Interviewer: The target is a bacterial RelE/ParE family toxin from a type II toxin-antitoxin system: MKIVWTRLALEDLNHAYEYIATNNPDAALDTIERIENAINRLLQYPEMGRLGKVAGTRELVVIDTPFIVPYRVRGDRLEILAVIHGARKWPEGF

The starting nanobody, numbered sequentially, is: QVQLVESGGGMVQPGGSLRLSCAASGFTFIIYPMSWVRRAPGKGPEWVSDISQNGRQIYYADSVKGRFTISRDNAKNTLYLQMNSLKPEDTALYYCVKDDDPDDPLAGSWGQGTQVTVSS

Backbone model:
Amino acid sequence: MKIVWTRLALEDLNHAYEYIATNNPDAALDTIERIENAINRLLQYPEMGRLGKVAGTRELVVIDTPFIVPYRVRGDRLEILAVIHGARKWPEGF
Amino acid sequence: QVQLVESGGGMVQPGGSLRLSCAASGFTFIIYPMSWVRRAPGKGPEWVSDISQNGRQIYYADSVKGRFTISRDNAKNTLYLQMNSLKPEDTALYYCVKDDDPDDPLAGSWGQGTQVTVSS
């Protein structure tokens, strides 16, 4: 099974990084590392995320960050759909 | 502006080795997974390898497994491909690619390519 990132998810990750890095570049790097490490655990435990708001999706809560990662499994791919700050409005679909 | 500049190609004999480099600029390198894609003469593009943002997830095409090693140096904004045990079928223009699209793995920003020629 392979992790693949949608364009939206990469844009979300970049926006999160730039926002944090404005005042604390080391915290931005730490946050990106936490998000990627949490996502990598989905390869071993693809159902560890809660059921998502969009049908066919799950949501990974990234521990010690405010971020939530919607994802889905399609065939041999684990698709990262978004990287959402928990206080932000949820997208209606992927 | 996204810029990807490949280097390190050349002519080698079968069994030889080359190390390709890709210097990246104009974007936040550590955010994006990176890929190598090659195009052999008269053929369409062929995916070679992917590497995740922190380098912990690495994938290879079956044709290059055990011979090629992808790596990245996030402090230098540089992607690498170590190519060992080269074969004539590895002859191609090798491209560094930013961003994968799960519906179009060849979409994204591409460099100009670096030529690798393997012949006896």

Designer: Every structure and every verdict on binding here comes from prediction, not measurement.

Interviewer: What happens with binder Ile30 to Leu and Pro102 to Ala?

Designer: The modelled interaction gets stronger, and this becomes the template for further swaps. Leu30 still rests against target Tyr17 and Leu29. Ala102 gains a backbone hydrogen bond to target Trp5, plausibly because alanine has the backbone NH that proline lacks, though neither swap is isolated.

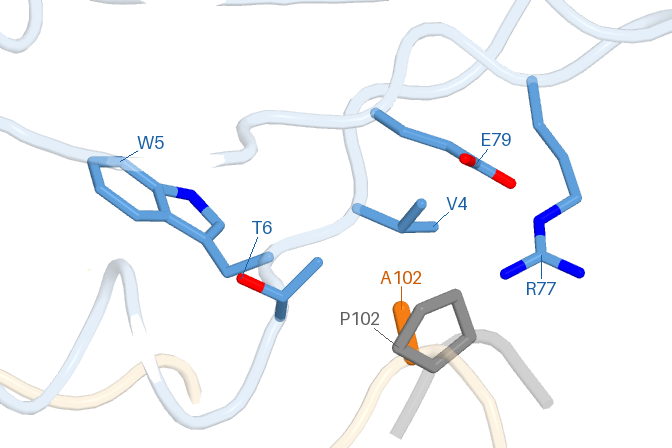
Pro102 to Ala beside target Val4, Trp5 and Arg77, with the old side chain gray, the new orange and the target blue. Throughout, dashed lines are the polar contacts of just the one model drawn; the text follows the consensus of the predictions, so the two can differ.

Interviewer: Ile31 to Asn, with Asp101 to Leu?

Designer: Much weaker in the model, with no reliable placement of the binder. Ile31 had nestled among target Leu13, Asn14, Tyr17 and Ile32, while Asp101 paired with target Arg7. Asparagine probably suits that largely nonpolar patch poorly, and leucine cannot form a salt bridge.

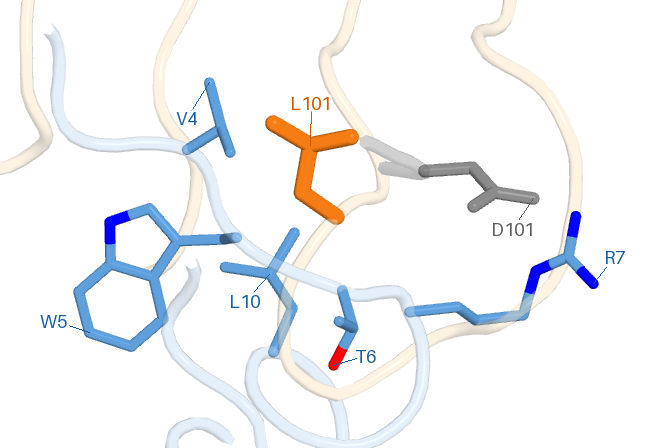
Asp101 to Leu near target Arg7, overlaid on the template's pose.

Interviewer: Thr28 to Ser, Tyr32 to Trp and Asp50 to Phe?

Designer: The modelled interaction weakens sharply, and the pose is uncertain. Thr28 had touched target Asn14 and Tyr17, and Tyr32 target Leu10. Phenylalanine cannot keep Asp50's salt bridge to target Lys2, one possible cause.

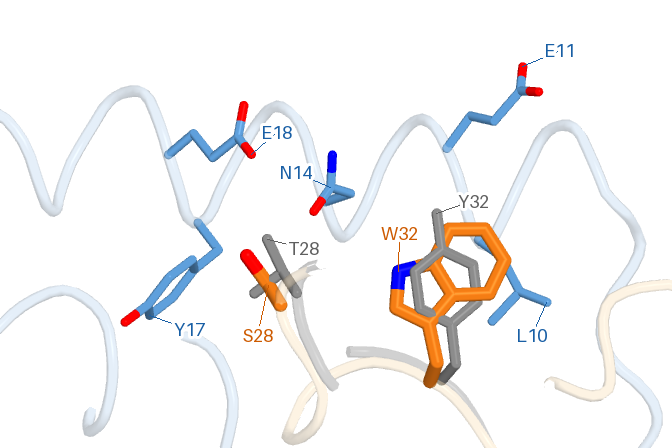
Thr28 to Ser and Tyr32 to Trp near target Leu10, Asn14 and Tyr17.

Interviewer: How about Thr28 to Met and Ile31 to Trp?

Designer: That gives a far weaker modelled interaction, without a trustworthy pose. Methionine gives up threonine's hydrogen bond to target Asn14, and tryptophan may be too large for isoleucine's place.

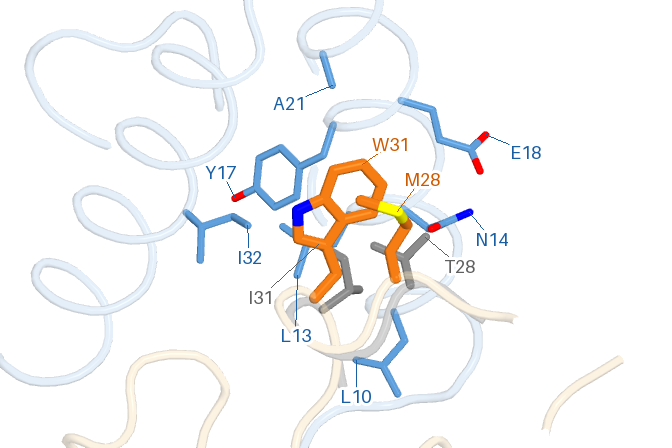
Ile31 to Trp and Thr28 to Met near target Leu13, Asn14 and Tyr17.

Interviewer: Leu30 to Val and Ile31 to Phe?

Designer: Again the predicted interaction is much weaker and the placement unresolved. Both template residues lean on target Tyr17. Their replacements are also hydrophobic, suggesting that shape matters here.

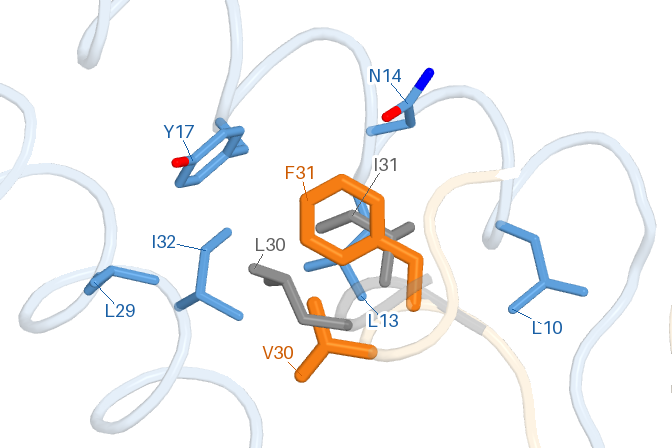
Ile31 to Phe and Leu30 to Val near target Tyr17, Leu29 and Ile32.

Interviewer: Asp99 to Tyr and Ala102 to Ser?

Designer: The modelled interaction holds about level, so the template stays. Asp99 only grazed target Leu10, whereas Tyr99 packs there and hydrogen-bonds to target Trp5's backbone. Ser102 keeps its own Trp5 bond but loses one to target Arg77, so the effects may cancel.

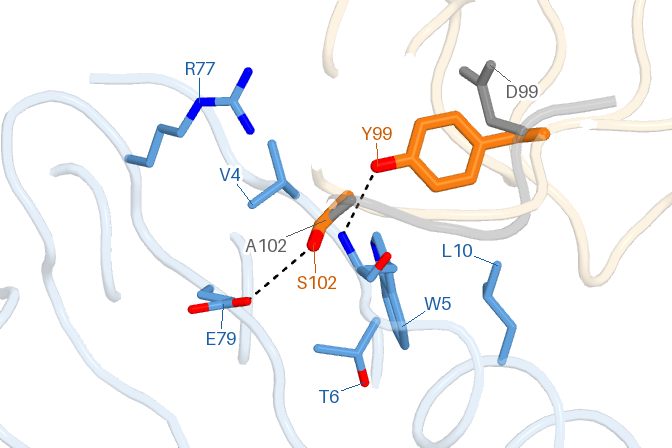
Ala102 to Ser and Asp99 to Tyr near target Trp5, Leu10 and Arg77.

Interviewer: Leu30 to Met, Asp100 to Glu and Ala102 to Ile?

Designer: This step greatly weakens the modelled interaction. Met30 adds contact with target Ile32 and Glu100 pairs with target Arg7, but Ile102 loses the backbone bonds to target Trp5 and Arg77. Its branched side chain may hold the loop off the target's strand.

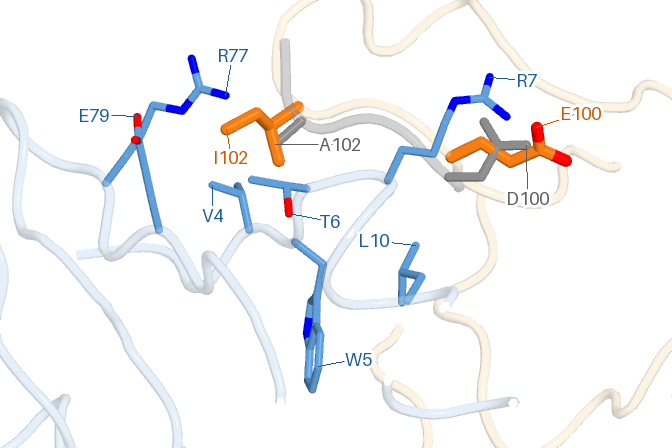
Ala102 to Ile and Asp100 to Glu near target Trp5, Arg7 and Arg77.

Interviewer: Pro33 to Gly, Asn54 to Ile and Ala102 to Pro?

Designer: The modelled interaction comes out far weaker. Each swap gives something up: Gly33 the packing on target Leu10, Ile54 a side-chain hydrogen bond to target Glu36, and Pro102 the backbone bond to target Trp5.

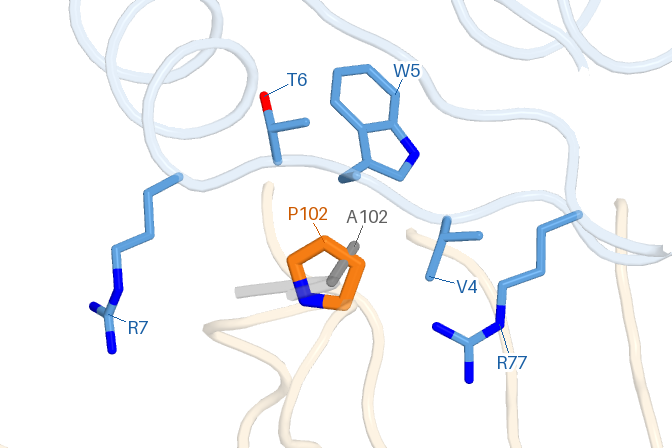
Ala102 to Pro beside target Val4, Trp5 and Thr6.

Interviewer: Tyr32 to Asn and Gln53 to His?

Designer: Predicted binding is much weaker, and no dependable pose emerges. Tyr32 had covered target Leu10, and Gln53 lay against target Trp5 and Glu36. A small amide and a rigid ring may fit those places poorly.

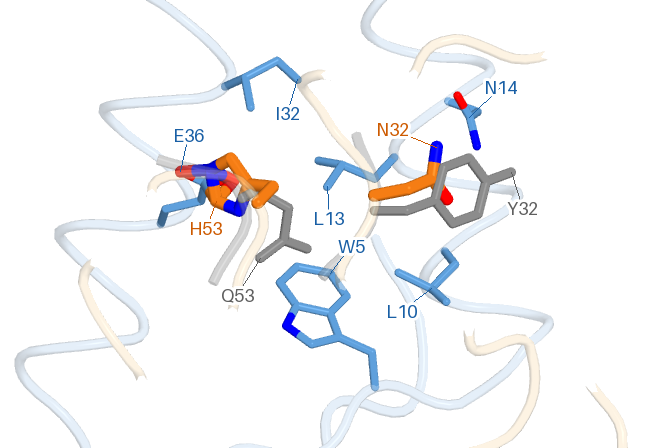
Gln53 to His and Tyr32 to Asn near target Trp5, Leu10 and Glu36.

Interviewer: Tyr32 to Met, Asn54 to Tyr and Asp100 to Arg?

Designer: The modelled interaction gets far weaker. Met32 still meets target Leu10, but Tyr54 loses the side-chain bond to target Glu36. Arg100 approaches target Lys2, and repulsion may explain why binder Ala102 lets go of target Val4 and Trp5.

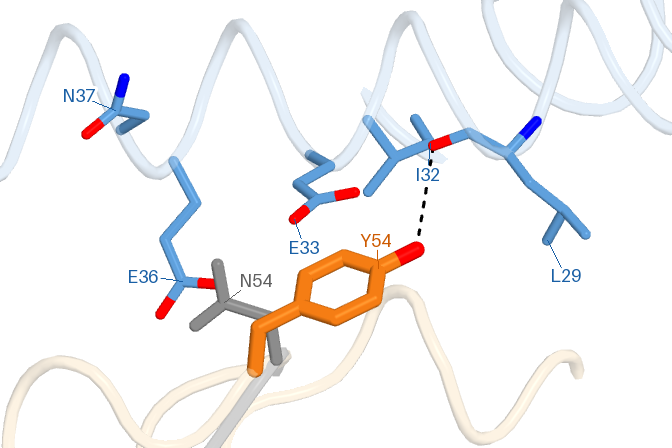
Asn54 to Tyr beside target Ile32, Glu33 and Glu36.

Interviewer: Tyr59 to Leu and Asp101 to Gly?

Designer: Together they weaken the modelled interaction severely. Leu59 still touches target Lys2, but Gly101 loses the salt bridge to target Arg7. Binder Ala102's bond to target Trp5 also goes, perhaps because glycine loosens the loop.

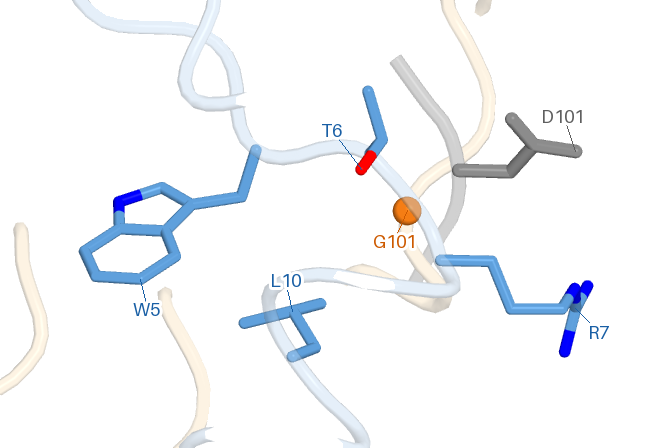
Asp101 to Gly near target Trp5 and Arg7.

Interviewer: Asp50 to Gly, Arg56 to Asn and Asp99 to Ser?

Designer: A far weaker modelled interaction follows, with the binder's position in doubt. Asp99 made little contact, so losing Asp50's salt bridge to target Lys2 and Arg56's to target Glu33 seems the likelier cause.

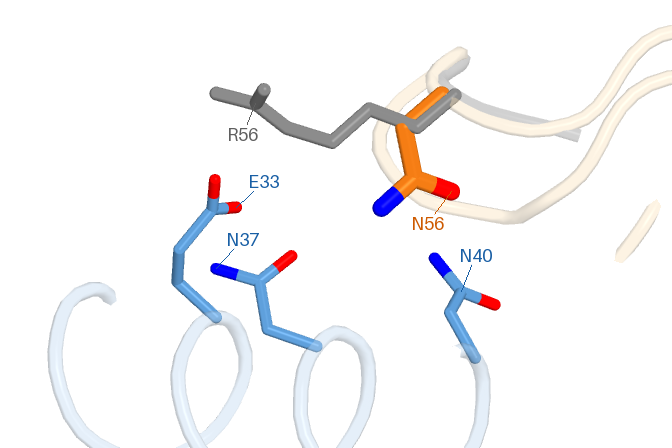
Arg56 to Asn near target Glu33 and Asn37, overlaid on the template's pose.

Interviewer: Thr28 to Ile, Asn54 to Ser and Arg56 to Lys?

Designer: The modelled interaction strengthens, making this the template. Ile28 trades a hydrogen bond to target Asn14 for added packing on Glu18. Binder Ser54 and Ser52 both hydrogen-bond to target Glu36, whose carboxylate suits small hydroxyl donors. Lys56 bonds to target Asn37 instead of Glu33, so that salt bridge appears dispensable.

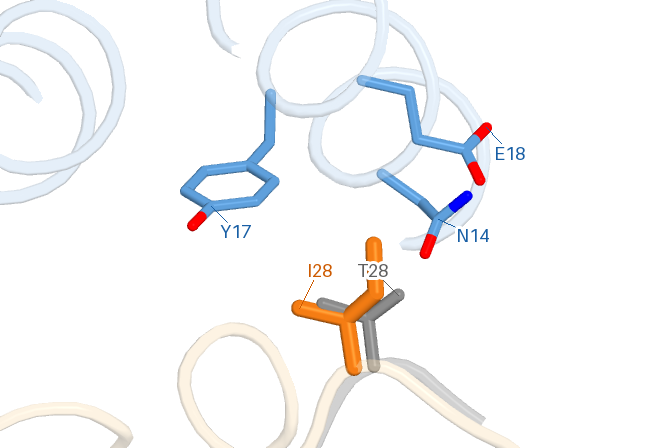
Thr28 to Ile beside target Asn14, Tyr17 and Glu18.

Interviewer: Asp99 to Glu and Asp100 to Val?

Designer: Stronger in the model, and both swaps join the template. The contacts don't explain it: both positions only skim the target before and after, and binder Ala102 loses its bond to target Arg77.

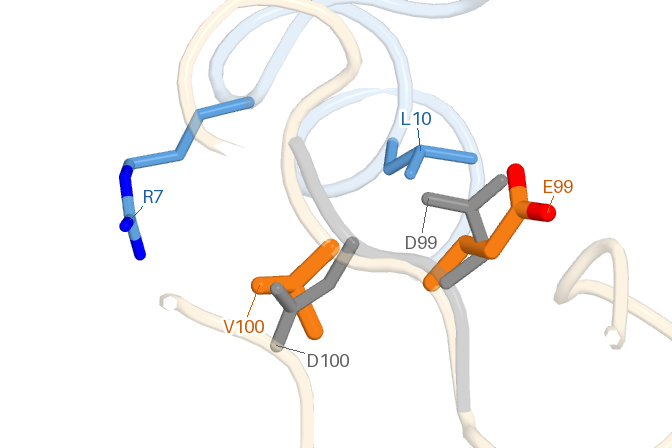
Asp100 to Val and Asp99 to Glu near target Arg7 and Leu10.

Interviewer: Ser52 to Ala and Asp101 to Lys?

Designer: The modelled interaction gets weaker. Ala52 lacks the hydroxyl that bonded to target Glu36, and positive Lys101 cannot pair with target Arg7. Binder Asp103 also loses its salt bridge to target Arg77.

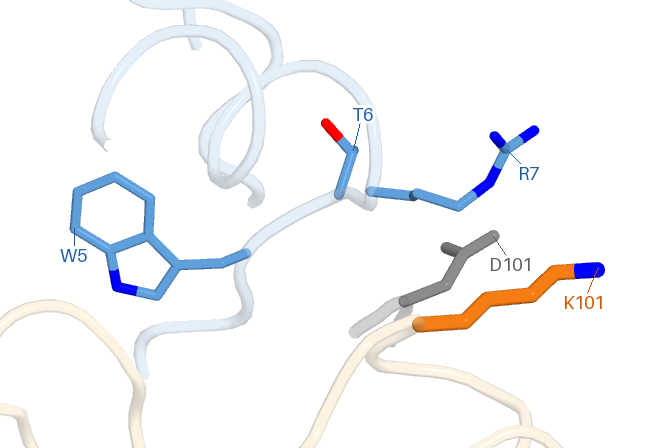
Asp101 to Lys near target Trp5 and Arg7.

Interviewer: Ile28 to Thr and Ala102 to Pro?

Designer: The modelled interaction is essentially unchanged, and the template stands. Thr28 keeps target Tyr17 but leaves Glu18. Pro102 loses the bond to target Trp5 while packing on Val4 and Arg77, so that bond seems not to be essential here.

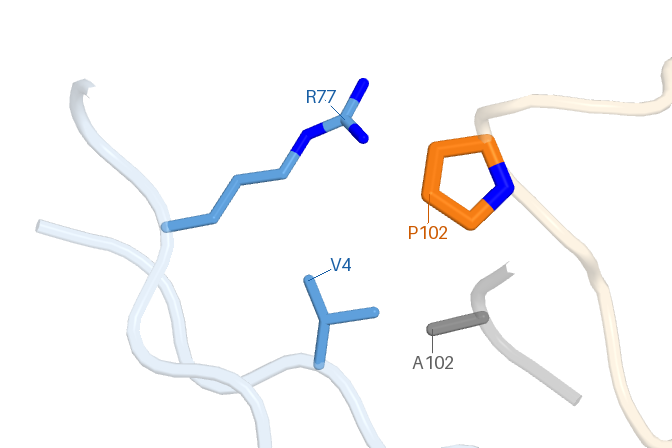
Ala102 to Pro near target Val4 and Arg77, with the old binder overlaid on the new pose.

Interviewer: Ser54 to Tyr and Ala102 to Ile?

Designer: This step leaves the modelled interaction much weaker. Tyr54 gains packing but loses the side-chain bond to target Glu36, and Ile102 loses the backbone bond to target Trp5. Binder Gln57 and Asp103 also shed contacts, suggesting that the added bulk shifts the binder.

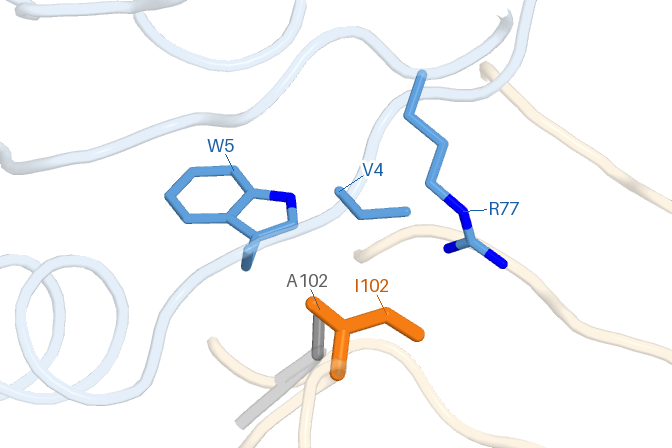
Ala102 to Ile beside target Val4, Trp5 and Arg77.

Interviewer: Asp50 to Tyr and Glu99 to Met?

Designer: The prediction is a far weaker interaction. Tyr50 forfeits the salt bridge to target Lys2 and only brushes Ile3 and Trp5. Binder position 99 stays peripheral, so the lost charge pair is the likelier cause.

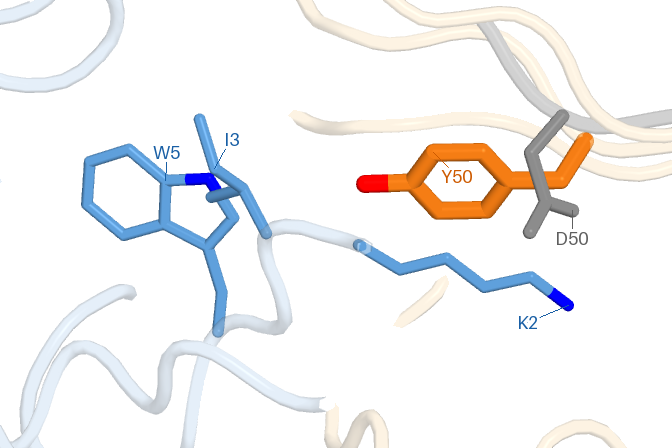
Asp50 to Tyr near target Lys2, Ile3 and Trp5.

Interviewer: Leu30 to Ile and Val100 to Ile?

Designer: The modelled interaction weakens, though the contacts don't show why. Ile30 still meets target Tyr17 and Leu29, and Ile100, like valine, hardly reaches the target.

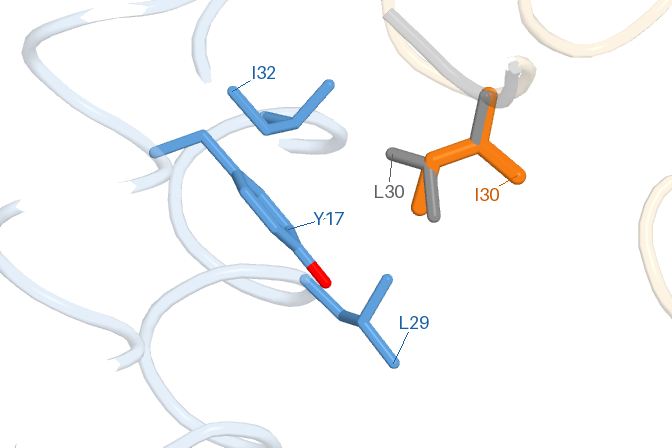
Leu30 to Ile beside target Tyr17 and Leu29.

Interviewer: Which design comes out best overall?

Designer: The template carrying Ile28, Leu30, Ser54, Lys56, Glu99, Val100 and Ala102. Its predicted interface is confident, and its modelled interaction is far stronger than the starting nanobody's.

Its sequence is: QVQLVESGGGMVQPGGSLRLSCAASGFIFLIYPMSWVRRAPGKGPEWVSDISQSGKQIYYADSVKGRFTISRDNAKNTLYLQMNSLKPEDTALYYCVKEVDADDPLAGSWGQGTQVTVSS

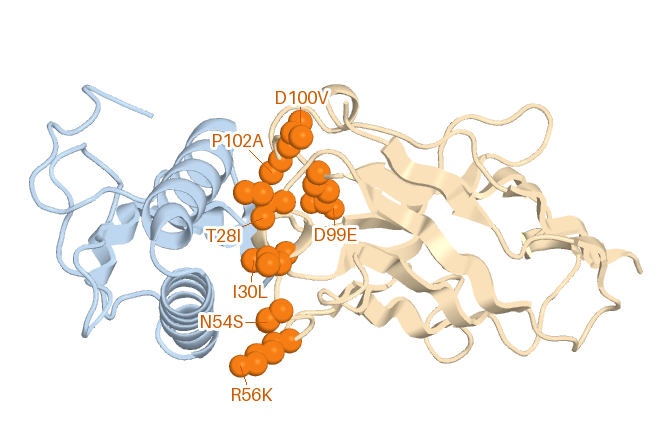
The final complex, with the target pale blue, the binder pale orange and the changed side chains as orange spheres.

Interviewer: What does this target want from a binder?

Designer: The swaps came in groups, so single-position preferences are inferences. In CDR1, the predictions favor aliphatic side chains around target Tyr17, particularly binder Leu30 and Ile31, with Tyr32 and Pro33 covering target Leu10. In CDR2, they favor small hydrogen-bond donors at 52 and 54 for target Glu36, and an acid at 50 for target Lys2. In CDR3, they favor acids at 101 and 103 for target Arg7 and Arg77, and a compact residue at 102 against target Val4.

The predictions disfavor binders with aromatic or polar replacements at 31, bulk at 54, isoleucine at 102, or no acid at 50 or 101. Extra packing alone does not ensure a stronger modelled interaction when hydrogen bonds and charge pairs are lost along the way.